# Designing a minibinder for bacterial arsenate reductase

Target, bacterial arsenate reductase: MPPADLLVQIFGTKKSADTRKALRFFAERRVKTHFVDLAERAASLGELKRFTQKFGVEAILDRDSKRFADLGLRTALYGEEKWLSILADEPFMLKQPLVRLQNKLCVGVDEKLFKDWLA

Starting binder: EKETIFEKIEKLGKKYIKDKKKRDKFYGLLSELYFGDIDAEEGIKKILKVIPPNFPKDELKKILSELKALVIGAKILGDDEFIRFFLNILLN

All structures and effects described here are predictions from a structural model, and none has been verified by measurement.

## The loop at 37 and the aromatic contacts

Problem: Binder D37, in a loop, rests against target R50 and forms salt bridges with R50 and R100. Does D37N reduce the binder's affinity for the target?

Solution: Yes, predicted affinity falls sharply, and the model can no longer place the binder reliably. Asparagine has nearly the shape of aspartate but no charge, so the attraction to the arginines is probably essential. The starting binder remains the parent sequence.

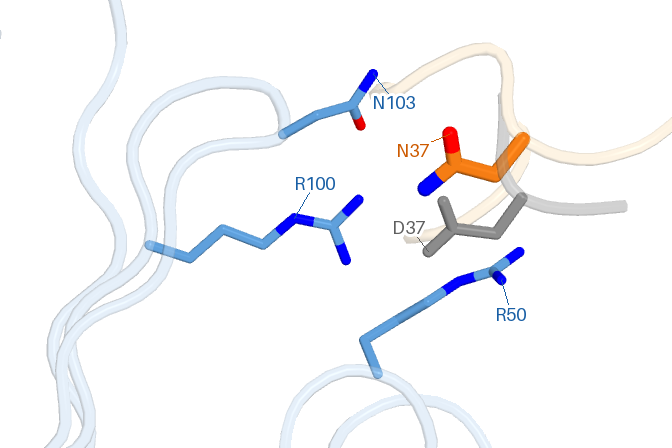
D37N near target R50, R100 and N103, with the old side chain gray, the new one orange and target residues blue. The close-ups each come from a single predicted structure, whose polar contacts are dashed; the text goes by what most predictions agree on, which may be fewer bonds.

Problem: Binder F6, in helix 1, lies against target L7 and H34, while binder F35, in helix 2, meets target Q9, R100 and Q102. Estimate whether F6Y/F35Y improves, impairs, or maintains binding.

Solution: It likely impairs binding in the model and is dropped. Y6 keeps both partners, while Y35 loses Q9. Either added hydroxyl could be responsible.

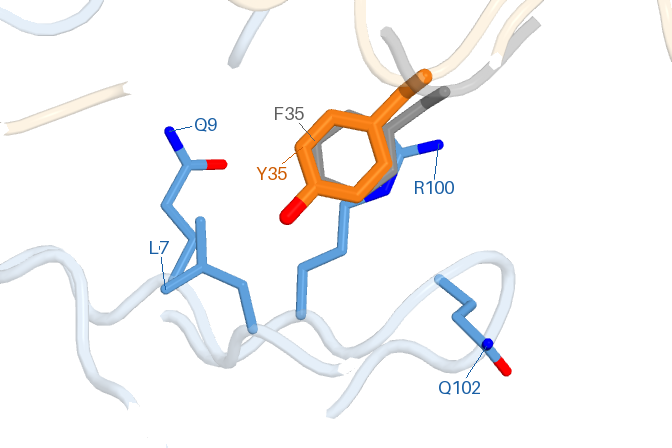
F35Y with target L7, Q9, R100 and Q102.

Problem: Binder K49, in helix 3, and D79, in helix 6, make no lasting target contact. Would K49N/D79N disrupt binding?

Solution: No, predicted binding looks undisturbed. Neither asparagine engages the target, and losing the contact between binder T4 and target K32 has no evident cost. With no gain, the parent sequence stays.

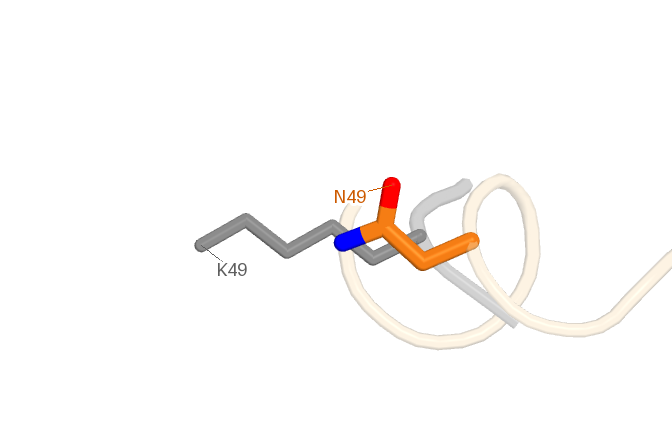
K49N, with no target residue close enough to draw.

Problem: Binder E66, in helix 4, has no regular partner on the target. Does E66F reduce affinity?

Solution: No, computed affinity seems steady, and the change is not kept. F66 finds no partner either, and a hydrophobic ring is unlikely to help without a surface to cover.

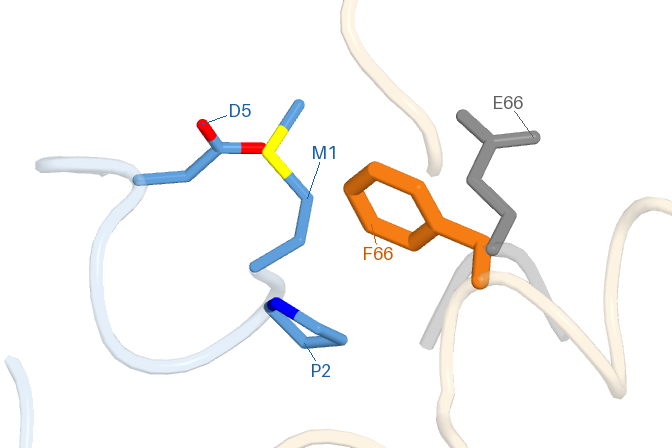
E66F with target M1, P2 and D5.

Problem: Binder F6 sits against L7 and H34 of the target. Estimate whether F6Y alone improves, impairs, or maintains binding.

Solution: It is predicted to impair binding and is discarded. Y6 still meets both residues, but binder T4 loses target K32, and binder E10 loses its hydrogen bond to target H34. The hydroxyl may nudge helix 1 out of position. This change could also account for the result of F6Y/F35Y, leaving the effect of F35Y unknown.

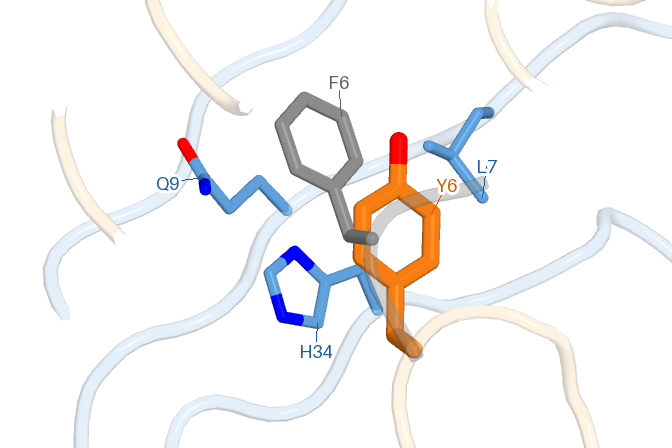
F6Y with target L7, Q9 and H34.

Problem: Binder K20, in helix 2, has no persistent target contact, while binder F35 lies against target Q9, R100 and Q102. Would K20L/F35L disrupt binding?

Solution: Yes, modelled binding is severely disrupted, with no dependable complex, so the parent sequence stands. Leucine may be a poor substitute for a flat ring at 35, but the loss of the lysine could also matter.

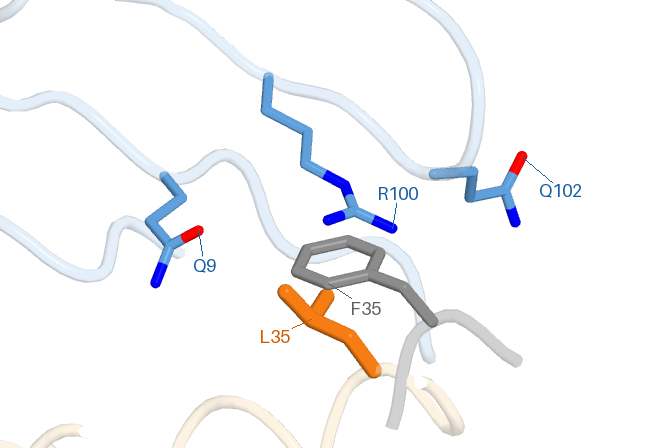
F35L with target Q9, R100 and Q102.

Problem: The ring of binder F6 covers target L7 and H34. Does F6Q reduce affinity?

Solution: Yes, affinity is predicted to decrease, and the change is rejected. Q6 touches and hydrogen-bonds to target H34 but loses L7. The binder shifts, and its T4 and E10 lose target K32 and H34, respectively. Together with F6Y, this suggests that the site prefers a wholly nonpolar side chain.

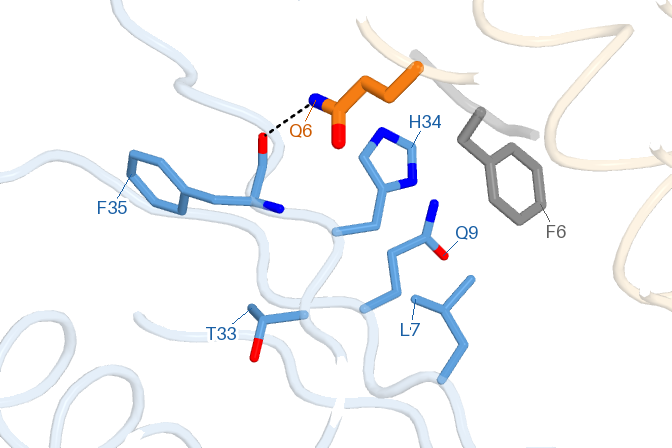
F6Q with target L7, Q9, T33, H34 and F35.

Problem: Binder Y34, in helix 2, grazes target D5 and L7, and binder D37 pairs with target R50 and R100. Estimate whether Y34H/D37E improves, impairs, or maintains binding.

Solution: The model expects impaired binding, so neither change is kept. H34 of the binder makes no lasting contact. E37 preserves both salt bridges but no longer nestles against R50. The longer acid may fit less well, or the tyrosine may be missed.

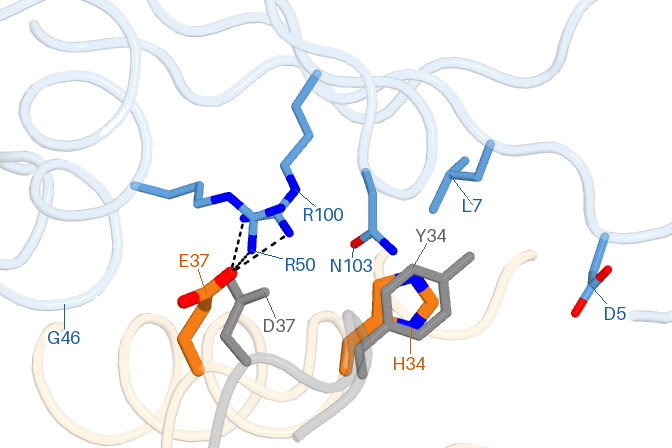
Y34H/D37E with target D5, L7, G46, R50, R100 and N103.

## Helices 5 and 1

Problem: Binder L70, in helix 5, leans on target D5. Would L70R disrupt binding?

Solution: No, binding is expected to stay about the same, and the parent sequence is retained. R70 only brushes D5, while binder E10 gains close contact with target H34. No salt bridge forms with D5, so a nearby opposite charge does not guarantee a gain.

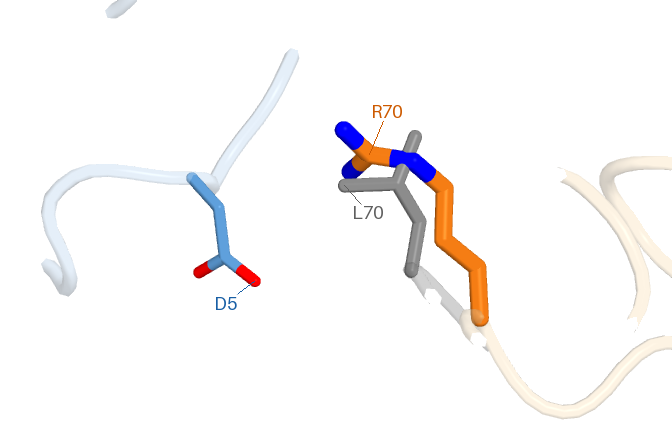
L70R beside target D5.

Problem: Binder E10, in helix 1, hydrogen-bonds to target H34, and G73, in helix 5, has no stable target contact. Does E10A/G73A reduce affinity?

Solution: No, predicted affinity increases, and this variant becomes the parent sequence. Neither alanine engages the target, so the contacts do not explain the gain. Alanine favors helices, especially compared with glycine, and may steady the fold, but neither change is tested alone. The hydrogen bond appears dispensable.

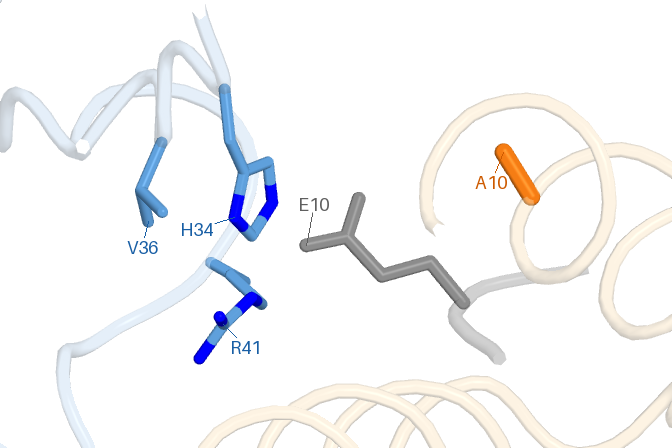
E10A with target H34, V36 and R41.

## Along helix 2

Problem: Binder Y27 lies against target R41. Estimate whether Y27V improves, impairs, or maintains binding.

Solution: It likely impairs modelled binding and is set aside. V27 still reaches R41, but a small branched side chain probably cannot replace the broad aromatic face that suits arginine. Valine is also a relatively poor helix former.

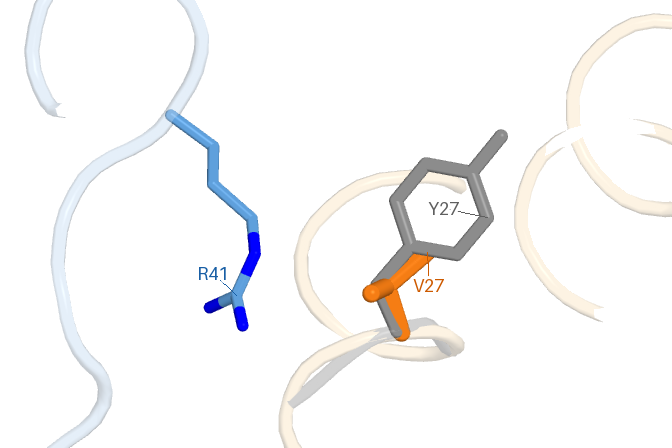
Y27V beside target R41.

Problem: Binder K2, in the opening loop, skims target K32, and binder G28 lightly touches target R41, S44 and E47. Would K2Y/G28Y disrupt binding?

Solution: Yes, predicted binding suffers heavily, and the variant is dropped. No convincing binding arrangement emerges. A tyrosine may not fit where helix 2 passes so near the target, although K2Y could contribute.

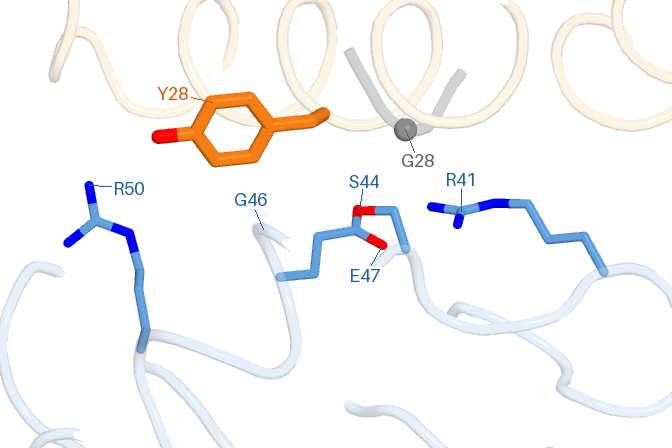
G28Y with target R41, S44, G46, E47 and R50.

Problem: Binder G28 sits just within reach of target R41, S44 and E47. Does G28D reduce affinity?

Solution: Yes, computed affinity drops steeply, and the binder's placement becomes uncertain. Aspartate may crowd the gap and repel E47, despite the nearby R41. The parent sequence is unchanged.

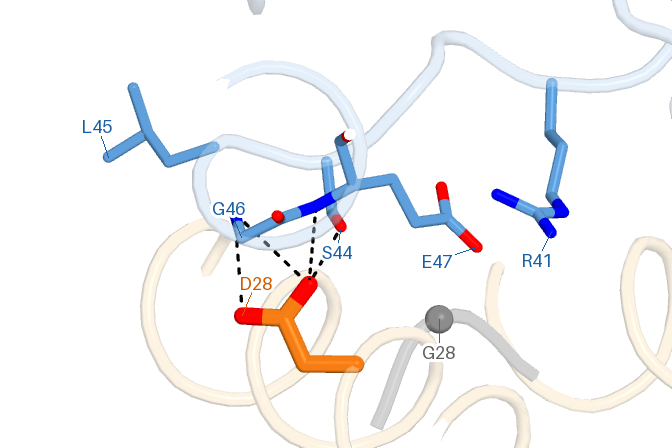
G28D with target R41, S44, L45, G46 and E47.

Problem: Binder G28 offers no side chain to target R41, S44 and E47. Estimate whether G28S improves, impairs, or maintains binding.

Solution: It is predicted to improve binding and joins E10A/G73A in the parent sequence. S28 makes the same faint contacts, so no new partner explains the gain. A small, neutral, polar side chain may fill the gap without crowding it, or make the helix less flexible.

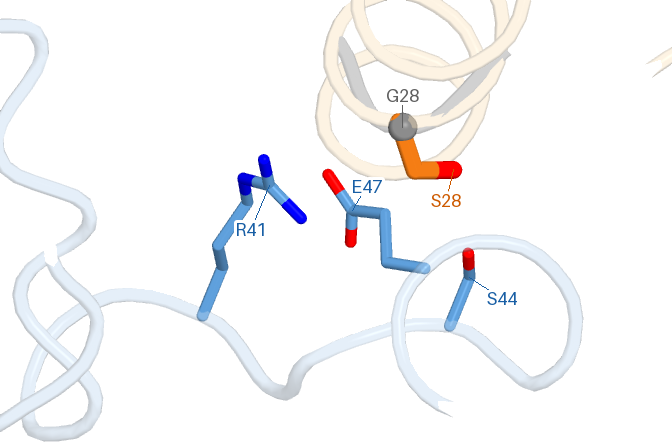
G28S with target R41, S44 and E47.

Problem: Binder I17, in the loop before helix 2, makes no consistent target contact, and binder Y34 glances off target D5 and L7. Would I17L/Y34Q disrupt binding?

Solution: Yes, the model predicts a large loss, and both changes are discarded. L17 stays clear of the target, Q34 settles against L7, and binder T4 loses target K32. These contacts hardly explain so large a drop. Both variants lacking Y34 fare worse, hinting that tyrosine matters, but each carries a second change.

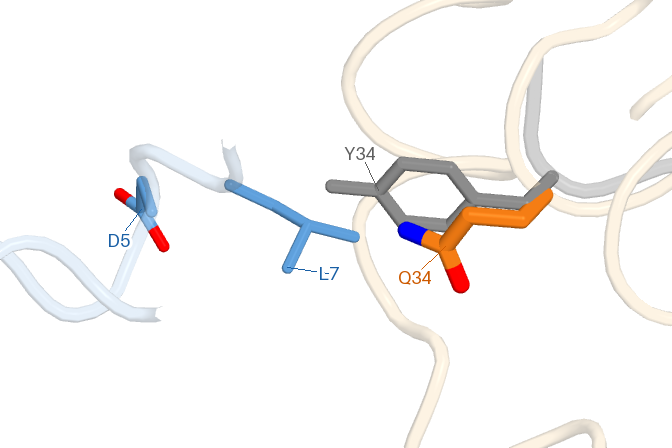
Y34Q with target D5 and L7.

Problem: Binder S28 makes light contact with target R41, S44 and E47. Does S28T reduce affinity?

Solution: Yes, expected affinity falls greatly, and the model finds no reliable fit. Threonine adds only a methyl group, but its branch lies next to the backbone, where it may clash with the target or strain the helix. Serine stays.

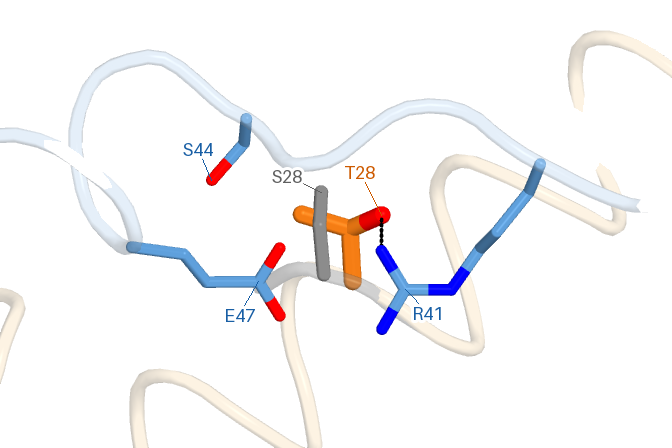
S28T with target R41, S44 and E47.

Problem: Binder K2 brushes target K32, while binder E32 hydrogen-bonds to target S44 and rests against G46. Estimate whether K2R/E32D improves, impairs, or maintains binding.

Solution: It likely impairs binding severely, as no trustworthy complex is predicted, and it is not kept. Both changes preserve charge. The shorter aspartate may fail to reach S44, though an effect of K2R cannot be excluded.

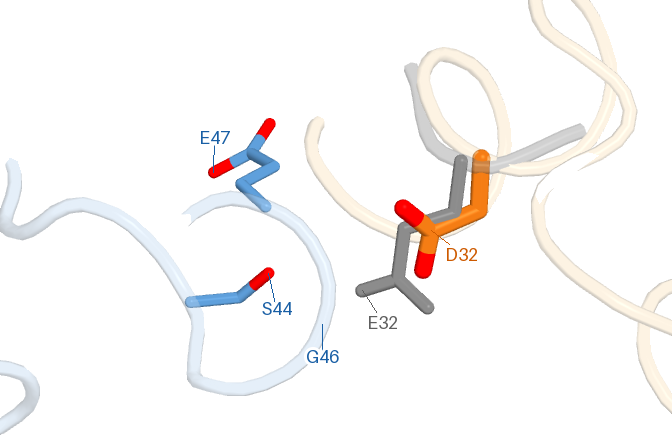
E32D with target S44, G46 and E47.

Problem: Binder A10 has no sustained target contact, and binder F35 meets target Q9, R100 and Q102. Would A10E/F35H disrupt binding?

Solution: No, it enhances predicted binding and becomes the parent sequence. The restored E10 just grazes the target's F35. Binder H35 keeps Q9 and R100 but loses Q102. A smaller, polar ring may suit these polar neighbors, although the gain cannot be assigned to either change alone.

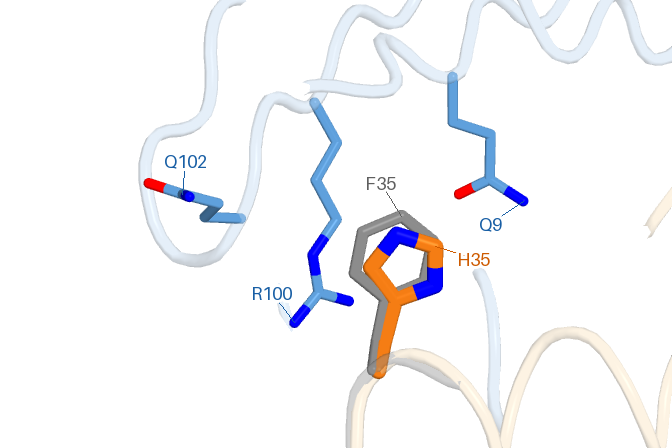
F35H with target Q9, R100 and Q102.

## The whole interface

The best design overall carries G28S/F35H/G73A, with position 10 back at glutamate. It is predicted to bind far better than the starting binder, and the model is confident of its interface.

Final binder: EKETIFEKIEKLGKKYIKDKKKRDKFYSLLSELYHGDIDAEEGIKKILKVIPPNFPKDELKKILSELKALVIAAKILGDDEFIRFFLNILLN

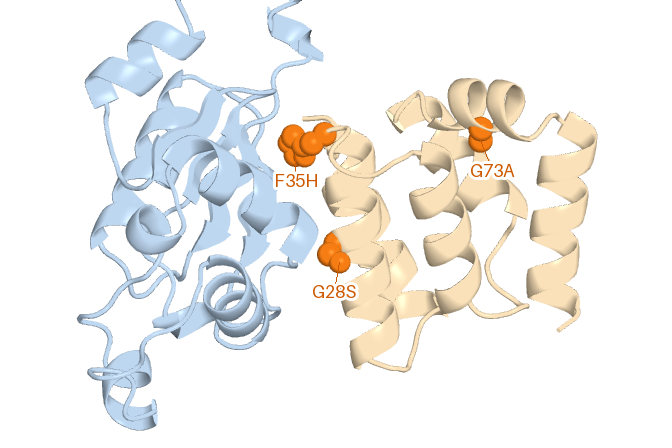
The final complex, with the target pale blue, the binder pale orange and side chains that differ from the start as orange spheres.

The predictions favor a binder that presents helix 2 and the following loop to the target. The clearest requirement is a negative charge at binder position 37, preferably aspartate, paired with target R50 and R100. Aromatic rings suit two other sites: binder F6 against target L7 and H34, and binder Y27 against target R41. Position 28 favors serine and tolerates glycine.

With less certainty, because they were changed only in pairs, the predictions favor binder H35 against target Q9 and R100, Y34 against target L7, and E32 reaching target S44 and G46. Binder A73 may support the fold. The final model also has hydrogen bonds from binder S31 to target Q9 and E47 and from binder K20 to the backbone of target E40. Binder D24 meets target R41, and binder T4 meets target L7 and K32. None of these last contacts is tested in isolation.

The predictions argue against neutralizing position 37, adding polar groups at 6, replacing the ring at 27 with valine, or placing anything bulky, branched or acidic at 28. The changes tried at 49, 66, 70 and 79 offer no computed benefit.